The binder covered a broad surface of a ProQ/FINO family protein from Enterobacteriaceae, made up of several helices and the loops beside them. Aromatic and aliphatic side chains lined much of it, with basic residues along one edge.

Target sequence: QKSAVNENKKVKKKDAVAEKTRKKQPQPWYLKKQITFPPKYPKEYFEKCFNKVRAVFPELWTDEKKNLPLKSGILQDVEKYLADNPDVDLTIEEWNCAVQVMTFRWQYLQNCTVPGATRYDLYGKPAGTVKKAHATYAQLVLDARKKASEKKQLKRKG

Starting design, a 63-residue minibinder with four helices: MSEFEKILSDLSSLVNKNGLSGEDFRNFLYGFDISPEMAEVLAEDENRELVERFVEFKEKILD

Computed backbone of the complex, before any changes:
């Protein structure tokens, strides 16, 4: 009987194949669990991810626009694009690496503190504006980053 | 439970308590655009420490 329980666990593991066929269902993977922040990426890995994103979306993160606010919903746009274009040499994990670094940049956050600032989509086109609520959040993040930096310096002295 | 898991648990509770979407949760985790409703919740004094913990953690892993 305990062997039958183990066989049931194997059957449930085989049902993971059905999850592969779920790529057409746009449920965000982070809603359940298995949400992990990336480990600290080597600079070379970020550069790979950034270059791969730029190769797929050449108008994204040009020198002139790399720190400008991004379209609301751009993450969904990328997910849809990758689902619709499975042969593209870019994974969602590589996108996630690049976007997390780019949206945490000090200059990006500063540009997001300006209500009415233009947002840009994957194709470099205007796609909405920064709302007051997001500007307030961006300022909160900047303030928290400054506080964290000062706390880090104090720990080195102590 | 790791500090990361505690932060995620607290954030998940905040999202659920305020009727916010999983998309808002994902956007916040990745430091990207969030809904006005999420932004208002995150700006409340009671949630400031949670936001600071999350930002401090991200600084450790992103440089």
């Amino acid at each position: 009987q305990k062997s039958a329980v183990n066989e049931n666990k194997k059957v449930k593991k085989k049902d993971a194949v059905a999850e592969k066929t779920r790529k057409k269902q746009p449920q965000p993977w982070y809603l359940k669990k298995q949400i992990t922040f990336p480990p600290k990426y080597p600079k070379e890995y970020f550069e790979k991810c950034f270059n791969k994103v730029r190769a797929v979306f050449p108008e994204l993160w040009t020198d002139e626009k790399k720190n400008l606010p991004l379209k609301s919903g751009i993450l969904q746009d990328v997910e849809k694009y990758l689902a619709d274009n499975p042969d593209v040499d870019l994974t969602i994990e590589e996108w996630n690496c690049a976007v997390q670094v780019m949206t945490f940049r000090w200059q990006y956050l500063q540009n997001c503190t300006v209500p009415g600032a233009t947002r840009y989509d994957l194709y470099g086109k205007p796609a909405g504006t920064v709302k007051k609520a997001h500007a307030t959040y961006a300022q909160l993040v900047l303030d928290a980053r400054k506080k964290a930096s000062e706390k880090k310096q104090l720990k080195r002295k102590g | 439970m790791s500090e990361f898991e505690k932060i995620l648990s607290d954030l998940s509770s905040l999202v659920n308590k305020n009727g916010l979407s999983g998309e808002d949760f994902r956007n916040f985790l990745y430091g990207f655009d969030i809904s006005p409703e999420m932004a208002e919740v995150l700006a409340e004094d009671e949630n400031r420490e949670l936001v600071e913990r999350f930002v401090e953690f991200k600084e450790k892993i992103l440089d």

All structures and effects on binding were computed with a model, and none was measured. Each round mutated the running best and was judged against it.

## Round 1: positions 30 and 54

With lysine in place of Tyr30 and glutamate in place of Phe54, the binder was far less likely to bind, by the model. Tyr30, in helix 2, had lain against target Asn96 and Gln100 and hydrogen-bonded to Asn96, while Phe54, in helix 4, had covered target Phe37. The variant could not be placed reliably. Trading rings for charges probably spoiled the packing, though neither mutation could be singled out.

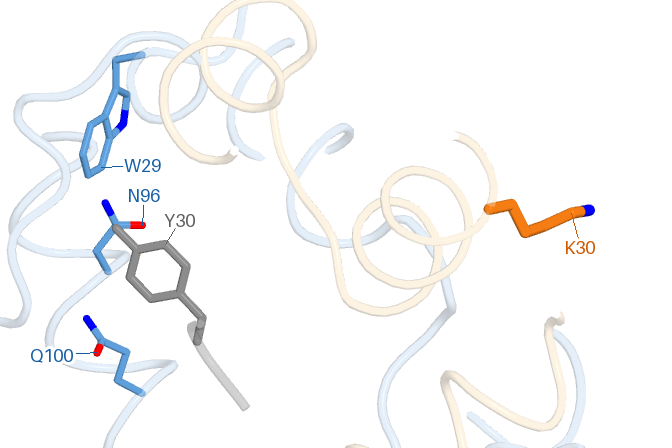
Lysine in place of Tyr30, overlaid on the earlier pose near target Trp29, Asn96 and Gln100, with the old side chain gray, the new orange and the target blue. In every panel, a dashed line is a polar contact in that particular model; a bond that most other predictions lack is treated as absent in the text.

## Round 2: positions 16, 39 and 57

Serine in place of Asn16, leucine in place of Ala39 and leucine in place of Phe57 made binding more likely in the model, and became the running best. In helix 3, Ala39 had reached only target Ala133; leucine extended to His134 and Tyr137, plausibly filling spare room. Position 16 had no stable contact either way, and position 57 let go of target Phe37. The binder also shifted, bringing its Asp33 into hydrogen bonds with the backbone of target Gly73 and Ile74.

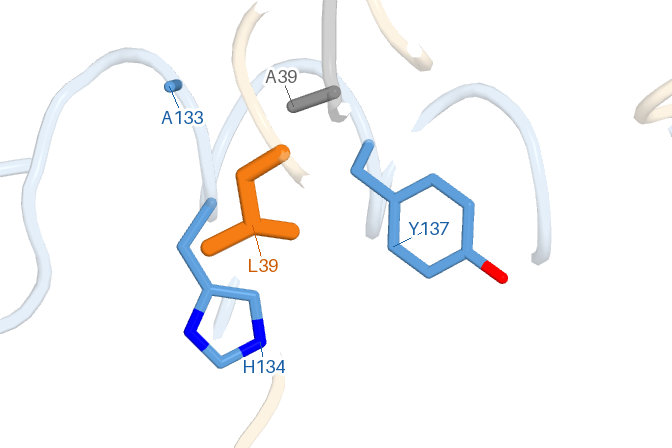
Leucine in place of Ala39, with target Ala133, His134 and Tyr137.

## Round 3: position 52

Tryptophan in place of Glu52 left the predicted chance of binding about the same, and was not kept. The helix 4 glutamate had rested on target Ala144. The ring spread onto Lys147 and Ala148 as well, and the pose moved, but the extra coverage brought no evident benefit.

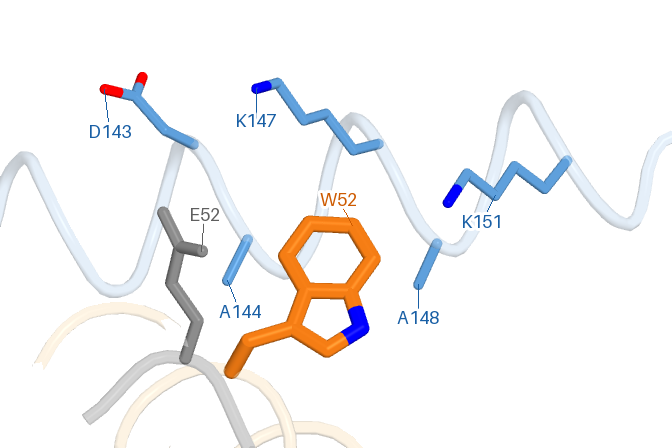
Tryptophan in place of Glu52, with target Ala144, Lys147 and Ala148.

## Round 4: position 12

The model rated the binder more likely to bind with arginine in place of Ser12, and this became the running best. The helix 1 serine had grazed target Pro28 and Tyr30; arginine only grazed target Tyr30 and Leu31. The binder's own Tyr30 gained contact with target Phe37, but such small changes did not clearly explain the gain.

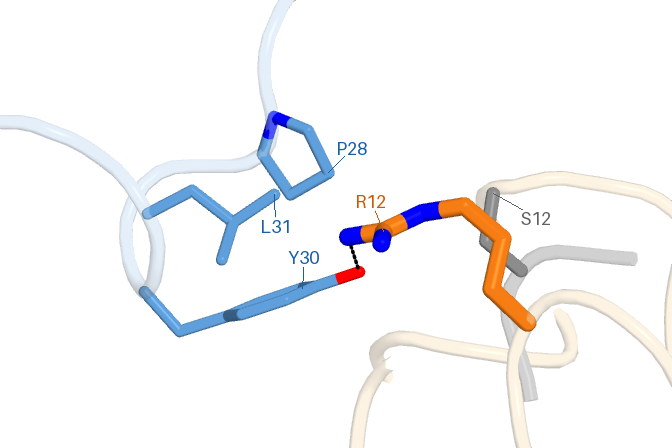
Arginine in place of Ser12, with target Pro28, Tyr30 and Leu31.

## Round 5: positions 52, 56 and 62

Aspartate in place of Glu52, leucine in place of Glu56 and phenylalanine in place of Leu62, all in helix 4, made the binder far less likely to bind, by the model. Asp52 kept the salt bridge to target Lys147 but lost the packing. Leu56 exchanged a salt bridge to target Lys151 for contact with Ala148. Phe62 met the same target residues as leucine, including Val101 and Phe104. Lost charge pairing or crowding may have contributed, and binder Asp33 also lost backbone hydrogen bonds.

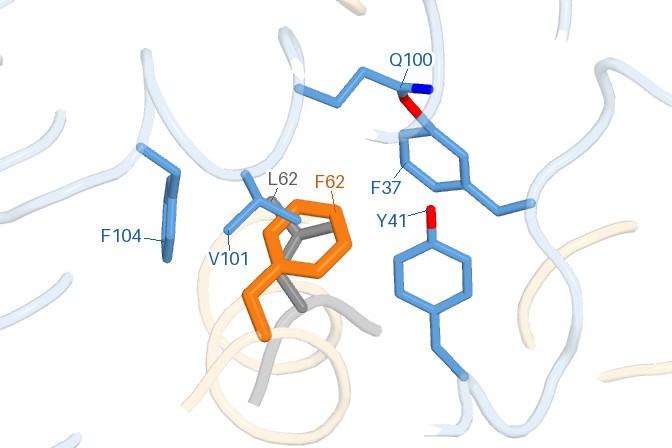
Phenylalanine in place of Leu62, with target Tyr41, Gln100, Val101 and Phe104.

## Round 6: positions 25, 33 and 42

Binding became far less likely in the model with tyrosine in place of Phe25, phenylalanine in place of Asp33 and methionine in place of Leu42. Asp33, in the loop after helix 2, had hydrogen-bonded to the backbone of target Gly73, Ile74 and Leu75. A carboxylate suits exposed backbone amides, and phenylalanine could not stand in, merely brushing Ser72 and His134. That was the likeliest cost, though Tyr25 also moved from target Tyr30 to Trp29 and Ile35. Met42 stayed on target Tyr137.

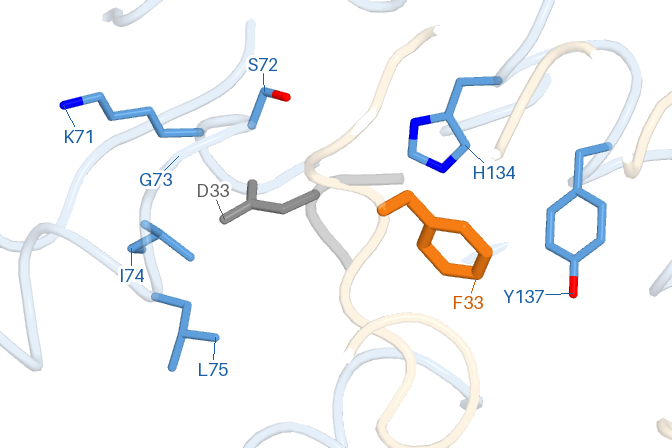
Phenylalanine in place of Asp33, with target Ser72, Gly73, Ile74, Leu75 and His134.

## Round 7: positions 59 and 62

Glutamine in place of Glu59 and arginine in place of Leu62 made little difference to the modelled likelihood of binding, so the running best stood. Gln59 replaced the salt bridge to target Arg145 with a hydrogen bond. Arg62 kept only Phe104 of leucine's target partners and brought a like charge near Arg145. The end of helix 4 seemed more forgiving than those contacts suggested.

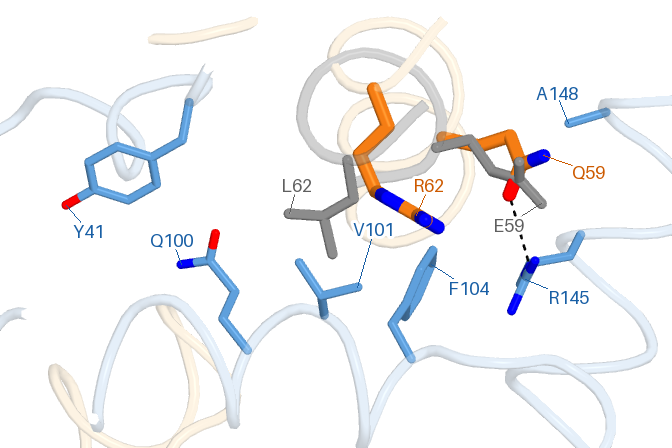
Arginine in place of Leu62 and glutamine in place of Glu59, with target Phe104, Arg145 and Ala148.

## Round 8: positions 23, 26 and 39

A variant with arginine in place of Glu23, glutamine in place of Arg26 and valine in place of Leu39 was less likely to bind, by the model. Positions 23 and 26, in helix 2, had only skimmed the target. Valine kept target Ala133 but lost His134 and Tyr137, suggesting that leucine's extra length mattered.

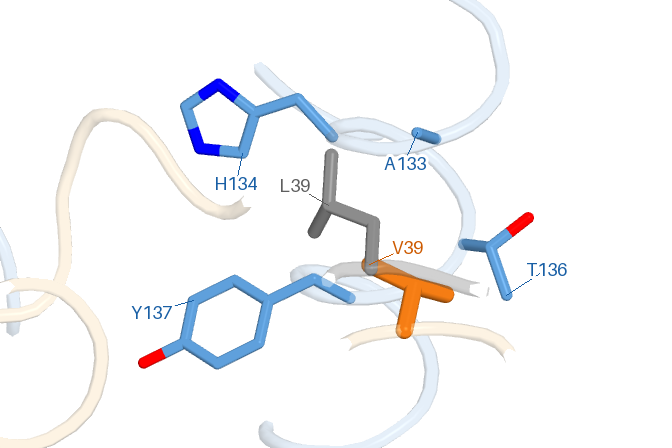
Valine in place of Leu39, with target Ala133, His134 and Tyr137.

## Round 9: positions 4 and 43

Tyrosine in place of Phe4 and leucine in place of Ala43 raised the predicted likelihood of binding, giving a new running best. In helix 1, Phe4 had by then no lasting contact; tyrosine lay against target Phe37 and Pro39 and hydrogen-bonded to the Phe37 backbone. In helix 3, Ala43 had hardly reached target Leu140, whereas leucine settled on Ala133, Thr136 and Tyr137. Either the added hydroxyl or the added nonpolar bulk could have helped.

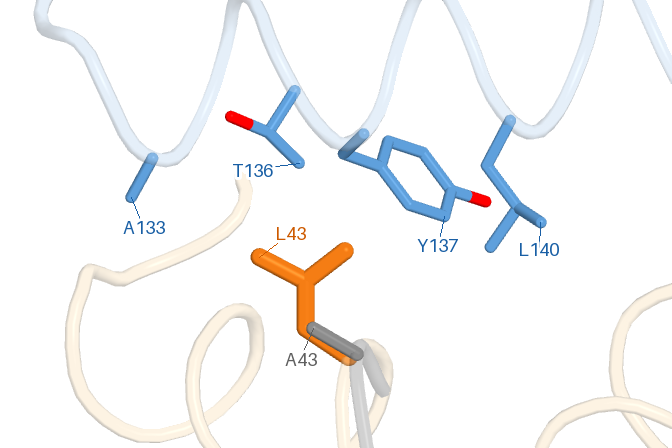
Leucine in place of Ala43, with target Ala133, Thr136, Tyr137 and Leu140.

## Round 10: position 23

With aspartate in place of Glu23, the binder was about as likely to bind as before, by the model, and glutamate stayed. Neither acid held a contact with the target, so shortening the side chain had little to disturb.

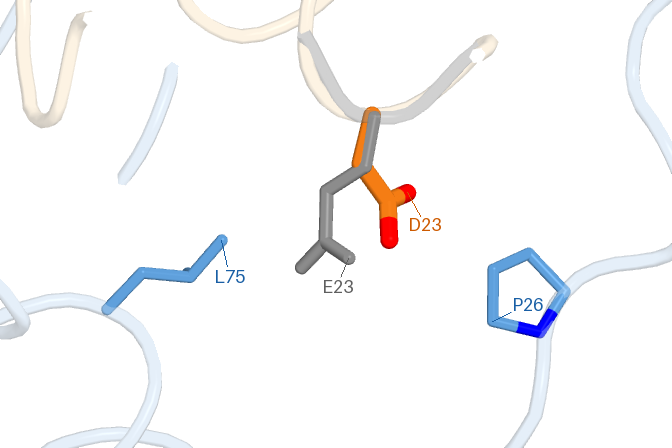
Aspartate in place of Glu23, with target Pro26 and Leu75.

## Round 11: position 51

Asparagine in place of Val51 was enough to make binding far less likely in the model. The helix 4 valine had packed against target Leu140, and asparagine turned to Tyr137 instead. A polar amide was probably a poor match for this greasy patch. Farther off, binder Phe32 lost target Trp95 and binder Asp33 loosened its backbone grip.

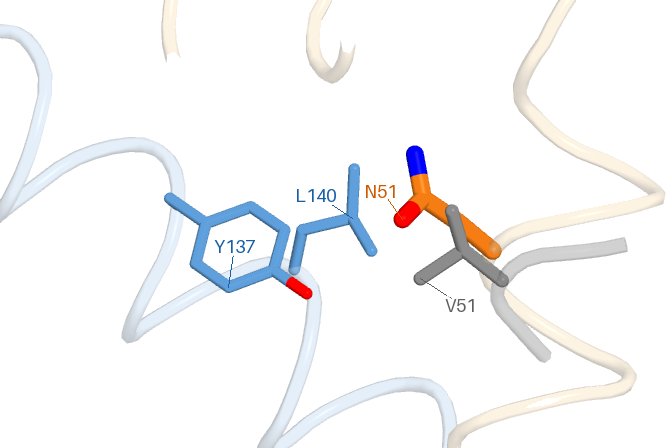
Asparagine in place of Val51, with target Tyr137 and Leu140.

## Round 12: positions 22, 30 and 59

The model judged the binder far less likely to bind with tryptophan in place of Gly22, asparagine in place of Tyr30 and tryptophan in place of Glu59. Trp22 gained packing on target Trp29 and Ile35, while Trp59 stayed against target Arg145 without the salt bridge. Asn30 lost tyrosine's packing on target Phe37, Asn96 and Gln100, along with a main-chain hydrogen bond to Thr103. As in round 1, losing this ring was a plausible cause, though not an isolated one.

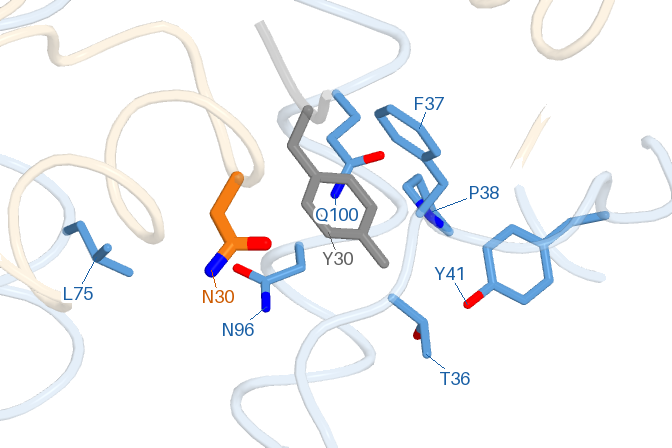
Asparagine in place of Tyr30, with target Phe37, Asn96 and Gln100.

## Round 13: positions 32 and 61

Methionine in place of Phe32 and valine in place of Ile61 left the computed chance of binding essentially unchanged, and were not carried forward. Met32 occupied the same hydrophobic site on target Leu75, Trp95 and Val99, so a ring seemed unnecessary at this loop position. Val61 slid from target Phe37 and Pro39 to Pro38 and Lys40.

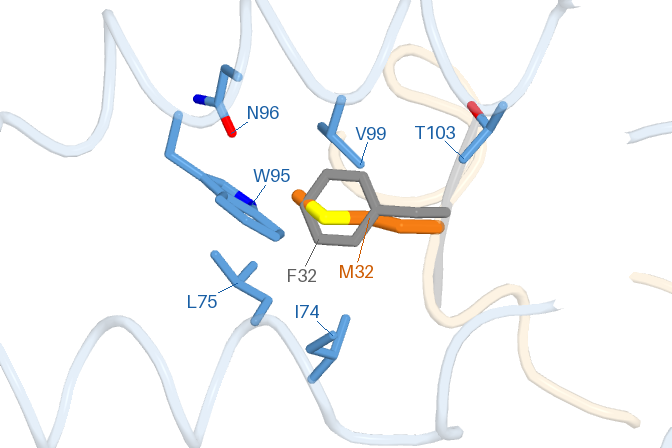
Methionine in place of Phe32, with target Leu75, Trp95 and Val99.

## Round 14: positions 20, 32 and 43

Alanine in place of Leu20, tyrosine in place of Phe32 and alanine in place of Leu43 left the binder far less likely to bind, by the model. Ala20 lost a main-chain hydrogen bond to target Trp29, and Ala43 gave up the packing gained in round 9. Tyr32 hydrogen-bonded to target Trp95 and Asn96, but neighbouring binder Asp33 lost its bonds to the Gly73 and Ile74 backbone. Accommodating the hydroxyl may have displaced the loop.

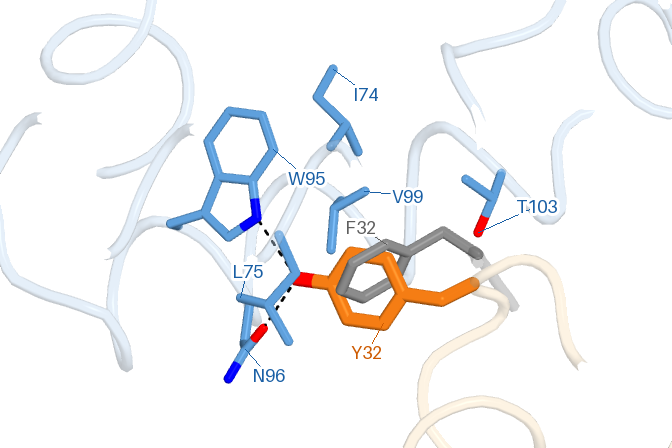
Tyrosine in place of Phe32, with target Leu75, Trp95, Asn96 and Val99.

## Round 15: positions 12 and 56

Predicted binding became less likely with glutamate in place of Arg12 and lysine in place of Glu56. In the running best, Arg12 now lay along target Trp29, Tyr30 and Gln34, and Glu56 paired with target Lys151. Neither replacement held a contact. Both charge reversals were plausible costs, since arginine stacks well on aromatic rings and lysine would repel Lys151.

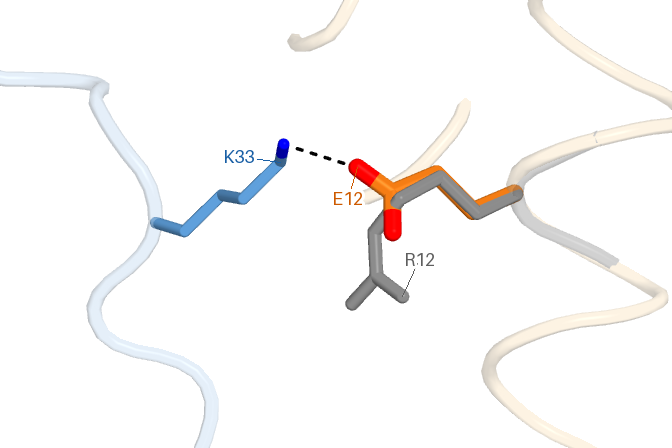
Glutamate in place of Arg12, with the old binder overlaid on the new pose near target Lys33.

## Round 16: positions 12 and 39

Histidine in place of Arg12, with glutamine in place of Leu39, made binding far less likely in the model. The shorter His12 kept only target Tyr30. Gln39 lost target His134 and set a polar group against Ala133 and Tyr137, while binder Asp33 slipped off Gly73. This fitted a preference for reach at position 12 and nonpolar bulk at 39, without separating the two.

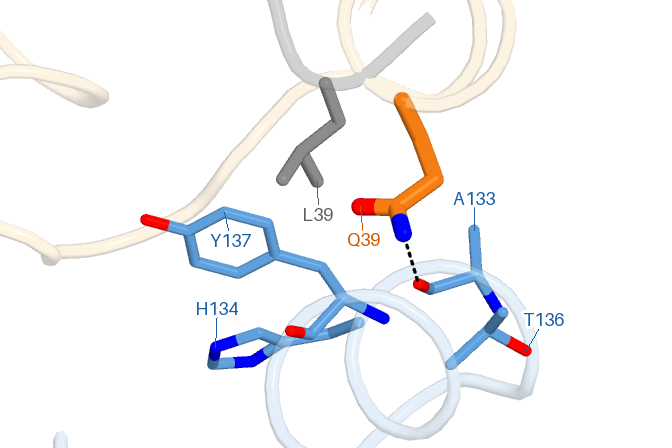
Glutamine in place of Leu39, with target Ala133, His134 and Tyr137.

## Round 17: positions 42 and 43

By the model, alanine in place of Leu42 and valine in place of Leu43 left the binder no more or less likely to bind, and the leucines stayed. Ala42 still touched target Tyr137. Val43 kept target Thr136 and Tyr137 and exchanged Ala133 for Leu140, so smaller nonpolar residues apparently sufficed here.

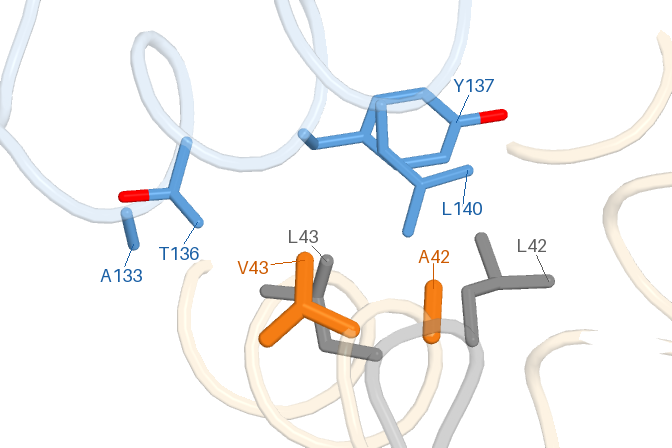
Valine in place of Leu43 and alanine in place of Leu42, with target Thr136, Tyr137 and Leu140.

## Round 18: position 33

With methionine in place of Asp33, the binder was less likely to bind, by the model. Methionine leaned on target Ser72 and Arg119 but gave up the hydrogen bonds to the backbone from Gly73 to Leu75. This lone mutation supported the reading from round 6 that nonpolar contact did not replace the carboxylate.

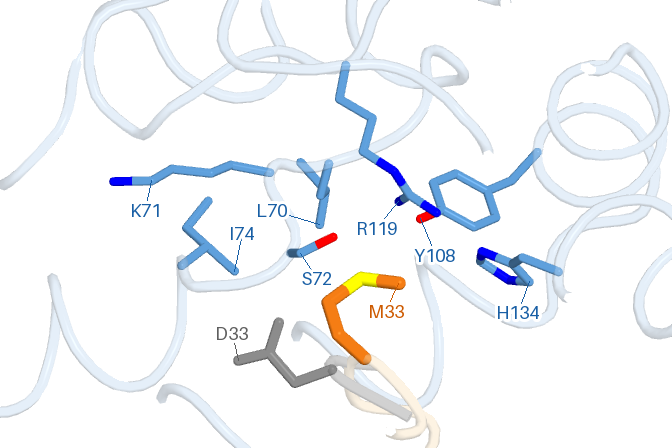
Methionine in place of Asp33, with target Ser72, Ile74 and Arg119.

## What the target wants

The best design was that of round 9, carrying Tyr4, Arg12, Ser16, Leu39, Leu43 and Leu57. By the model it was far more likely to bind than the starting design, and its interface was predicted with confidence.

Final sequence: MSEYEKILSDLRSLVSKNGLSGEDFRNFLYGFDISPEMLEVLLEDENRELVERFVELKEKILD

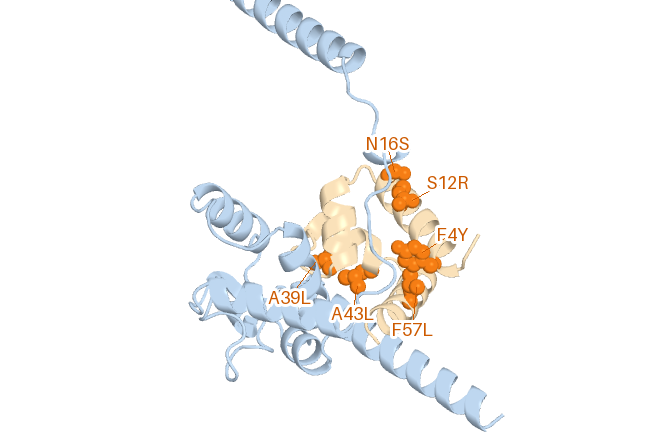
The final complex, with the target pale blue, the binder pale orange and the mutated side chains as orange spheres.

Single mutations gave the firmest lessons. The predictions favored valine over a polar residue at binder position 51 against target Leu140, aspartate at 33 against the target's Gly73 to Leu75 backbone, and arginine at 12 beside target Trp29 and Tyr30.

With less certainty, they favored aromatic rings at binder positions 4, 30 and 54 around target Phe37, and phenylalanine or methionine at 32 against target Leu75, Trp95 and Val99. Along the target helix bearing Tyr137, they favored leucine at 39 and leucine or valine at 43, with glutamate at 56 facing Lys151. Binder positions 23, 42, 52, 59, 61 and 62 each tolerated some change.

The predictions weighed against polar groups on the hydrophobic patches, nonpolar replacements for binder Asp33, and charge reversals at 12 and 56. Extra contact alone, as with tryptophan at 52, did not ensure a predicted gain.